The target was a DUF3284 domain-containing protein from Marinilactibacillus.

Target sequence: MKIDKKLKISTDQFYKQLIRSIQNDILTQTGEEVLEHELEGYSYDKNFPNNQIATMTITEIIHNKIYEYKMVTDKNIIVSRYTISSQEKNTCEVEYEEHVEFEGALQSLNDSFMGSVMMYFKKRRFASMLSNVERTVNKNESNE

Starting minibinder sequence: SKEDEKIKEDFKETLKEIAKMSKEEIKELKEEGEEENKEEIKKLKILLAQAREIHKNIDIYLPVPIDNQ

A model of the two together, with the target as the first chain:
């Protein structure tokens, strides 16, 4: 899955939200405070409902440019990559790429009807998330 | 969070409808001729199992990409 979107916030503003999000999750899941320069290669367990656990690994960090992570469960492997760029002040272009490999009995989801249904809802969730980030950043700056 | 919960609920409802339609179609195909329709029944059973699994474990299949509180 690949999505590109232009946001009316700077590269630095968007990147800070990504880094804050992962730092907060690490703190919640492990109790550890991990600094930005310590994130690449950091791995932790994330708890999900239904007693499920994912192993999260931050695979690449380039300040204001790249954020990539890998999530491994007994159901799937997800690699998510953000590529951030800008050609104008106070805007950024966000490229999101997601690769999913399903495991076991669910391997048939690739190129399937159900895979297409999931992709639709994943795209809706990503669009919603980008809008929320943009709104949050703009609210903080305008104090509205 | 509110939008996220609505998207998750919409997905759960879609999964329920897929499961319902799959069960109904399997029943009809068996009544028409189970051996004759064996491959289509098999495909629908896989779809039904997928819908049930994803519905049960939705947070693994539809994880939140960025948690902005």

All structures and binding outcomes described here were predicted from computed models of the interface, and none was measured.

## Step 1: Positions 47, 57 and 67

Leu47Ile + Asn57Ile + Asp67Ala gave a predicted loss against the starting design, which remained the reference. Binder Asn57 had hydrogen-bonded to target Asn50 and Gln52, whereas isoleucine, with no polar side-chain group, only grazed that surface. Ala67 lost the backbone hydrogen bond to target Ser21, while Ile47 still lay against target Met114. The missing polar contacts offered a plausible explanation, although no substitution was isolated.

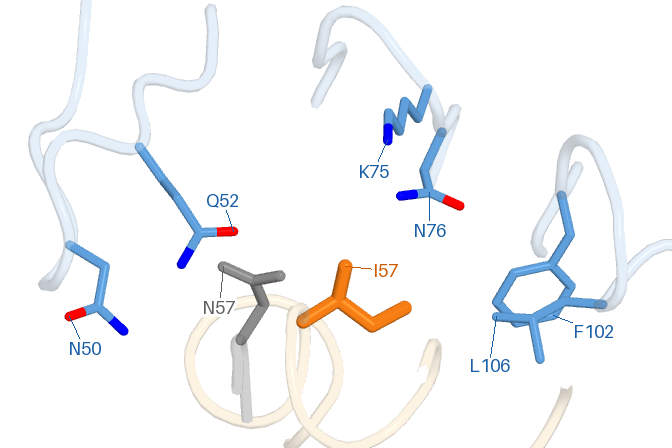
Asn57Ile near target Asn50, Gln52 and Asn76, with the old side chain in gray, the new one in orange and target residues in blue. Here and below, any dashes link polar atoms that lie close in one sampled model; the text follows the consensus of the predictions, so the two can differ.

## Step 2: Positions 11 and 50

Phe11Trp + Gln50Ser was predicted to impair binding and was discarded. In the binder's first helix, Trp11 kept target Met118 and Phe121 but exchanged Val117 for Lys122. In the second, the short Ser50 reached target Leu109 but no longer Met114. Binder Leu62 also lost contacts with target Lys122 and Arg125, suggesting that the bulky indole disturbed its surroundings.

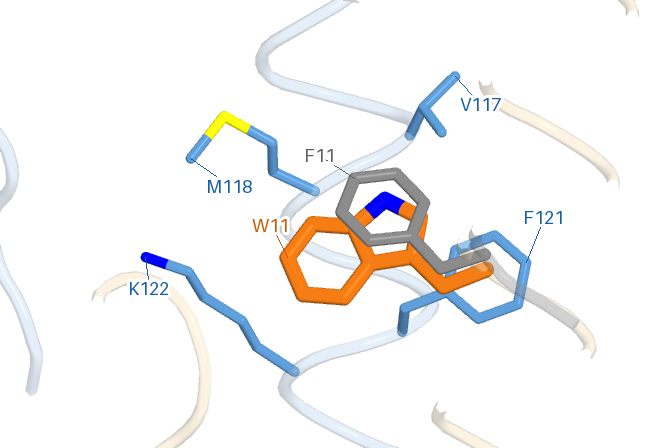
Phe11Trp beside target Val117, Met118, Phe121 and Lys122.

## Step 3: Positions 11, 18 and 62

A large predicted loss followed Phe11Trp + Ile18Ala + Leu62Lys, and the reference stood. The variant could not be placed reliably, so its contacts were unknown. Binder Ile18 had covered target Phe113 and Met114, and Leu62 had rested against target Phe121, Lys122 and Arg125. Alanine may have removed hydrophobic cover, lysine may have repelled the basic residues, and tryptophan may have added crowding.

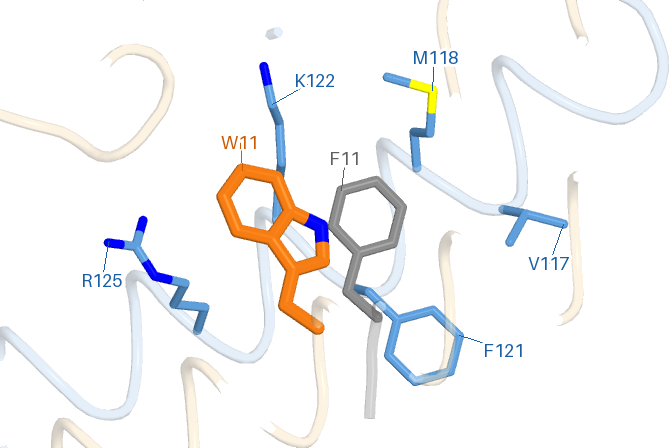
Phe11Trp with target Val117, Met118, Phe121, Lys122 and Arg125.

## Step 4: Positions 11 and 67

Phe11Met + Asp67Glu produced a predicted gain and became the reference. The flexible, hydrophobic Met11 retained target Met118 and Phe121, though not Val117. In the binder's terminal loop, the longer Glu67 kept the backbone hydrogen bond to target Ser21 and formed a salt bridge with target Lys46, despite approaching the like charge of target Asp25. Binder Pro63 also settled against target Met71 and Ile78. Either substitution could have been responsible.

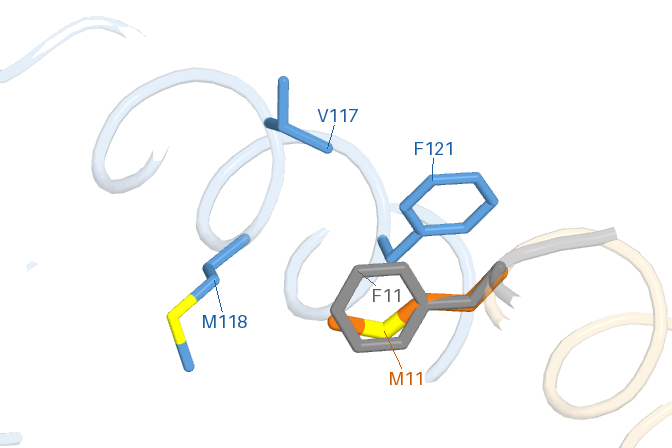
Phe11Met beside target Val117, Met118 and Phe121.

## Step 5: Positions 4 and 54

Asp4Trp + Ile54Phe was predicted to impair binding relative to the new reference and was not retained. Trp4 lay against target Arg125 and Met129 but gave up the salt bridge to Arg125. Phe54 added target Phe102 to its hydrophobic partners, yet nearby binder Leu47 and Gln50 lost target Phe113 and Met114, respectively. The added aromatic surface apparently did not repay the lost charge pairing and disturbed packing.

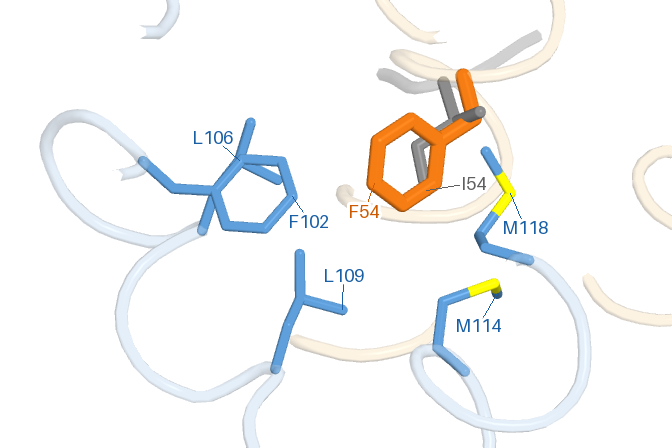
Ile54Phe among target Phe102, Leu109, Met114 and Met118.

## Step 6: Positions 7, 53 and 57

Ile7Ala + Glu53Arg + Asn57His brought a large predicted loss and was dropped. No dependable bound arrangement emerged, leaving only the old contacts as a guide. Binder Ile7 had lain along target Arg124 and Arg125, Glu53 had paired with target Lys75, and Asn57 had hydrogen-bonded to target Gln52. Truncating the isoleucine and reversing a charge beside a lysine were both plausible causes.

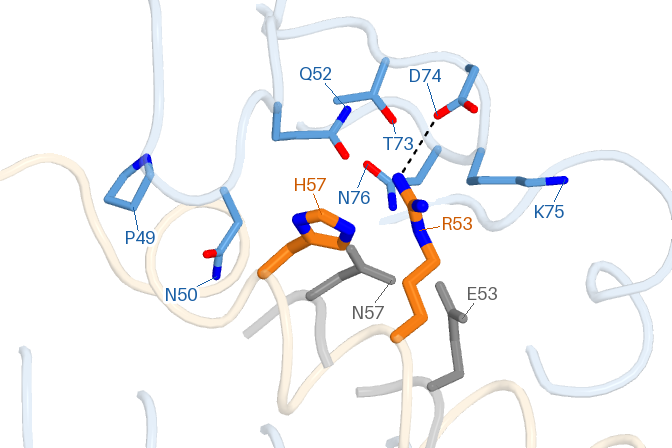
Glu53Arg and Asn57His near target Asn50, Gln52 and Lys75.

## Step 7: Positions 15, 57 and 61

Predicted binding was essentially unchanged by Leu15Tyr + Asn57Asp + Tyr61Phe, so the reference was kept. Tyr15 hydrogen-bonded to the target backbone at Met114 and Met118, Asp57 formed a salt bridge with target Lys75, and Phe61 preserved the tyrosine's packing. Binder Ile18 and Leu47, however, lost target Phe113, which may have offset the new polar contacts.

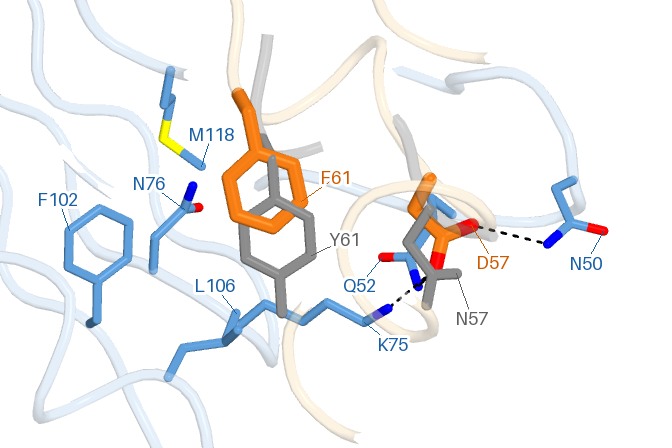
Tyr61Phe and Asn57Asp with target Gln52, Lys75, Phe102 and Met118.

## Step 8: Positions 7 and 8

Ile7Leu + Lys8Glu was neutral in the prediction and was not carried forward. Leu7 maintained contact with target Arg124 and Arg125 and also reached Phe121, as suited a similarly sized aliphatic residue. Glu8 formed a salt bridge with target Arg125, but hydrogen bonds to target Gln52 and Asn76 disappeared elsewhere. The additional charge pair thus brought no net benefit.

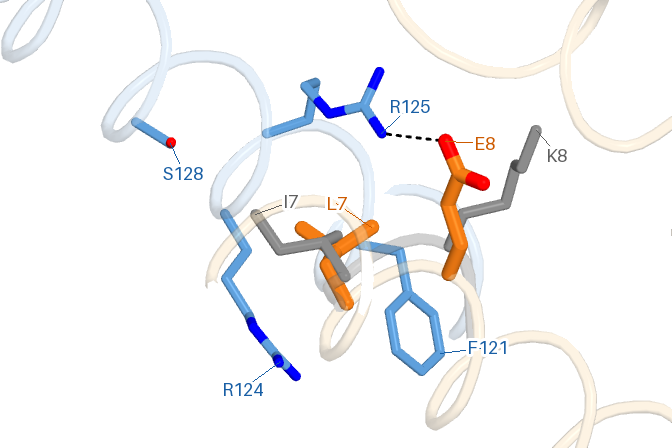
Ile7Leu and Lys8Glu beside target Phe121, Arg124 and Arg125.

## Step 9: Positions 4 and 10

With Asp4Gln + Asp10Ser came a predicted loss, leaving the reference in place. The binder's aspartates had formed salt bridges with target Arg125 and Arg124, respectively. Gln4 still hydrogen-bonded to Arg125, whereas Ser10 scarcely reached target Arg124 or Phe121. Taken together, neutral polar groups seemed poor replacements for carboxylates facing this basic helix.

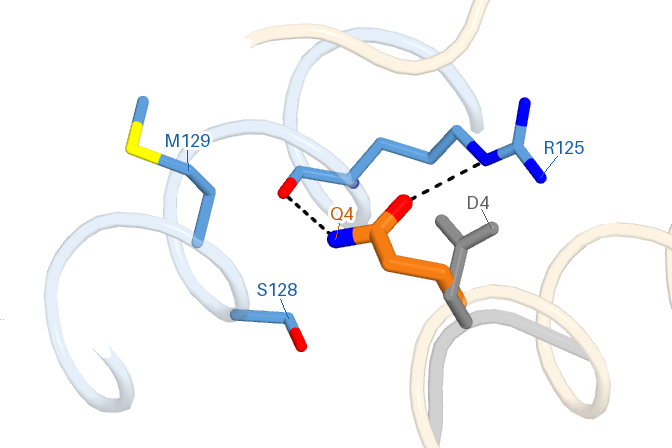
Asp4Gln near target Arg125, Ser128 and Met129.

## Step 10: Positions 57, 61 and 63

Asn57His + Tyr61Phe + Pro63Gln was predicted to improve binding and became the reference. His57 kept the hydrogen bond to target Gln52 and also packed against it. Phe61 retained target Phe102 and Met118 while moving from Lys75 and Leu106 to Asn76 and Ile78. Gln63 lay against target Phe48 and Met71 and hydrogen-bonded to target Tyr69, which a proline side chain cannot do. Both Phe61 and Gln63 made backbone hydrogen bonds to target Lys122. This step alone could not apportion the credit.

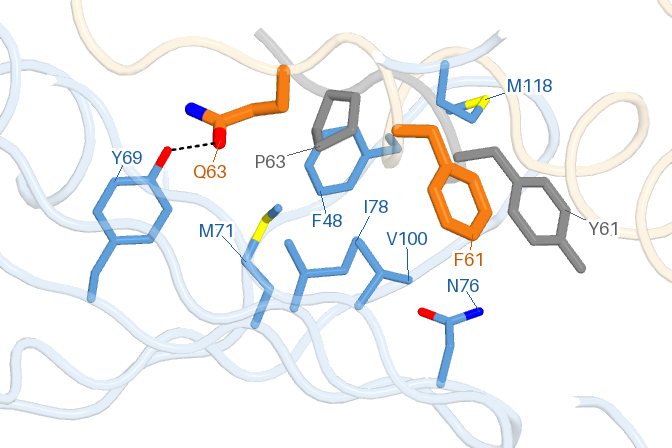
Tyr61Phe and Pro63Gln among target Phe48, Tyr69, Met71, Asn76 and Ile78.

## Step 11: Positions 47 and 68

Leu47Phe + Asn68His led to a predicted loss and was set aside. Phe47 touched target Phe113 and Met114 as leucine had, and His68 remained against target Asn132. Apart from binder Leu15 parting from target Met114, little changed, and the contacts did not clearly explain the result.

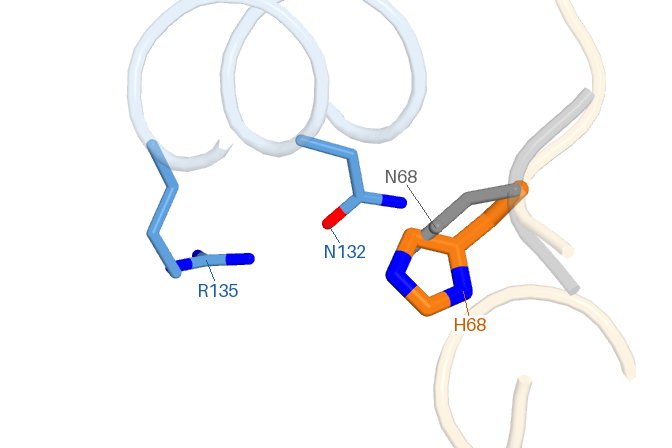
Asn68His beside target Asn132 and Arg135.

## Step 12: Positions 7, 47 and 49

Ile7Asp + Leu47Trp + Ala49Leu was predicted to impair binding severely and was rejected. Asp7 replaced nonpolar packing against target Arg124 with a salt bridge and hydrogen-bonded to target Ser128, which binder Asp4 relinquished. Trp47 kept target Phe113 but lost Met114, and Leu49 found no lasting partner. Charge pairing may have been an inadequate substitute for aliphatic contact at position 7, although the tryptophan could also have contributed.

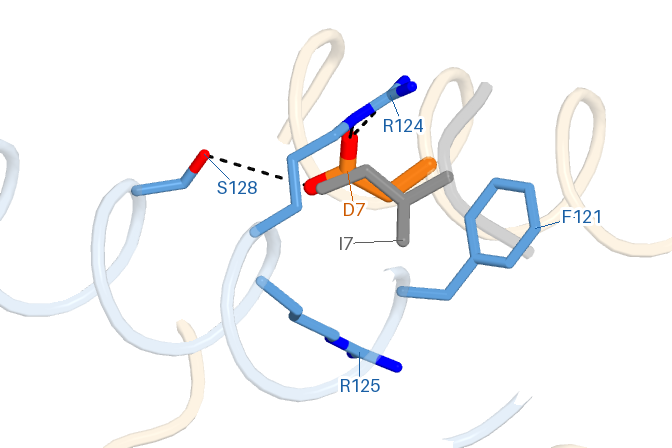
Ile7Asp with target Phe121, Arg124, Arg125 and Ser128.

## Step 13: Positions 47 and 49

Leu47Glu + Ala49Leu left predicted binding about level, and the reference stayed. Glu47 retained target Phe113 but not Met114, while Leu49 reached target Leu106. Binder Leu15 again lost target Met114, so that change alone was unlikely to explain earlier losses. Because Ala49Leu was tolerated here, the large predicted loss in step 12 more probably arose from Ile7Asp, Leu47Trp or both.

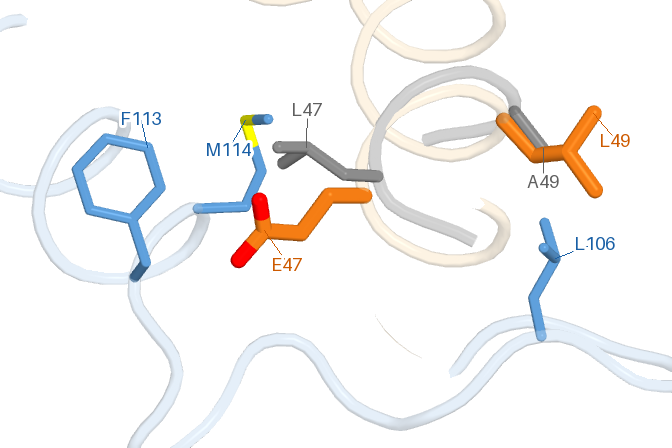
Leu47Glu and Ala49Leu near target Leu106, Phe113 and Met114.

## Step 14: Positions 47, 54 and 60

The outcome of Leu47Phe + Ile54Val + Ile60Val was a predicted loss, and none was adopted. Binder Ile54 had spanned target Phe102, Leu109, Met114 and Met118, whereas the shorter valine reached only Met118. Val60 kept target Phe48 and Thr73 and added Met71. Reduced coverage at position 54 was a likely cause, but Phe47, despite unchanged partners, had also featured in step 11.

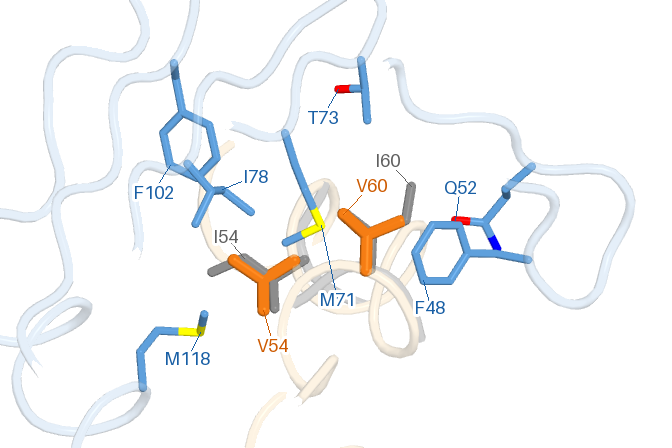
Ile60Val and Ile54Val with target Phe48, Met71, Thr73, Phe102 and Met118.

## Step 15: Positions 6 and 7

Lys6Glu + Ile7Gln caused a large predicted loss and was discarded. Binder Lys6 had only brushed target Arg124, and Glu6 made no persistent contact. Gln7 shifted from target Arg124 to Arg125, and binder Asp4 lost its hydrogen bond to target Ser128. Alanine, aspartate and glutamine at position 7 had each accompanied large predicted losses while leucine was tolerated, suggesting a need for aliphatic bulk, although none was tested alone.

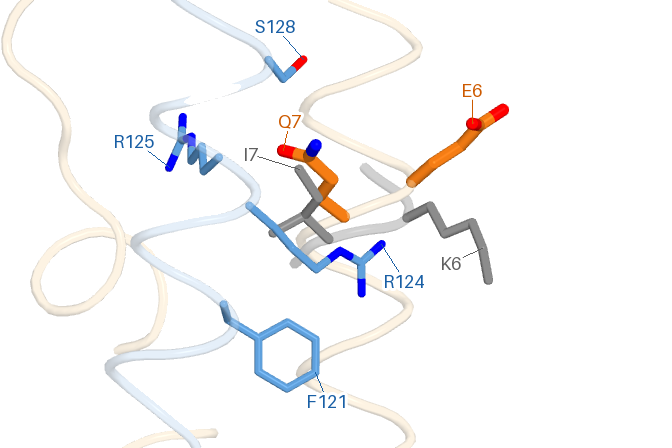
Ile7Gln and Lys6Glu beside target Arg124, Arg125 and Ser128.

## Step 16: Positions 57 and 61

His57Asn + Phe61Tyr made no appreciable difference to predicted binding, and the reference was retained. Asn57 still touched target Gln52 without the hydrogen bond, while Tyr61 kept the phenylalanine's contacts and added a hydrogen bond to target Asn76. Since this reversed all of step 10 except Pro63Gln, the glutamine appeared to carry most of that predicted gain.

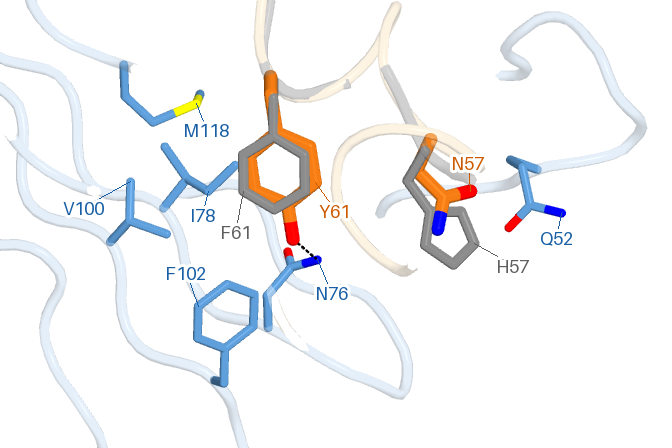
Phe61Tyr and His57Asn near target Gln52, Asn76, Ile78 and Phe102.

## The resulting design and the target's preferences

The best design was the reference from step 10, carrying Phe11Met + Asn57His + Tyr61Phe + Pro63Gln + Asp67Glu. It showed a large predicted gain over the start and a confidently modelled interface.

Final sequence: SKEDEKIKEDMKETLKEIAKMSKEEIKELKEEGEEENKEEIKKLKILLAQAREIHKHIDIFLQVPIENQ

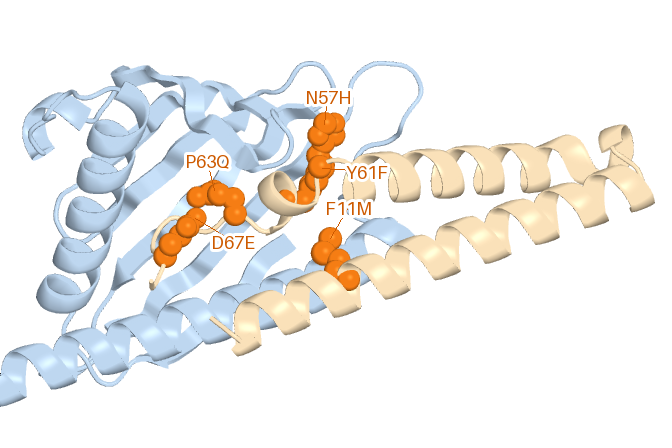
The whole final complex, with the target in pale blue, the binder in pale orange and side chains that differ from the start as orange spheres.

Against target Arg124 and Arg125, the predictions favored acidic residues at binder positions 4 and 10, flanking isoleucine or leucine at 7. The target's hydrophobic surface around Phe102, Met114, Met118 and Phe121 suited medium-sized nonpolar side chains, notably binder Met11, Ile18 and Ile54, together with phenylalanine or tyrosine at 61. Along the target's strands, they favored a polar residue at binder position 57 and, most directly, glutamine at 63, within reach of target Tyr69. Binder Glu67 accompanied a predicted gain, but its salt bridge was absent from the final model.

Because substitutions were made in groups, the features to avoid were likewise inferred. The predictions disfavored small or polar residues at binder position 7, removal of both acids at 4 and 10, tryptophan at 11, aromatic residues at 47, and either valine or phenylalanine at 54. New positive charges at 53 and 62, beside the target's basic residues, also appeared only in designs with large predicted losses.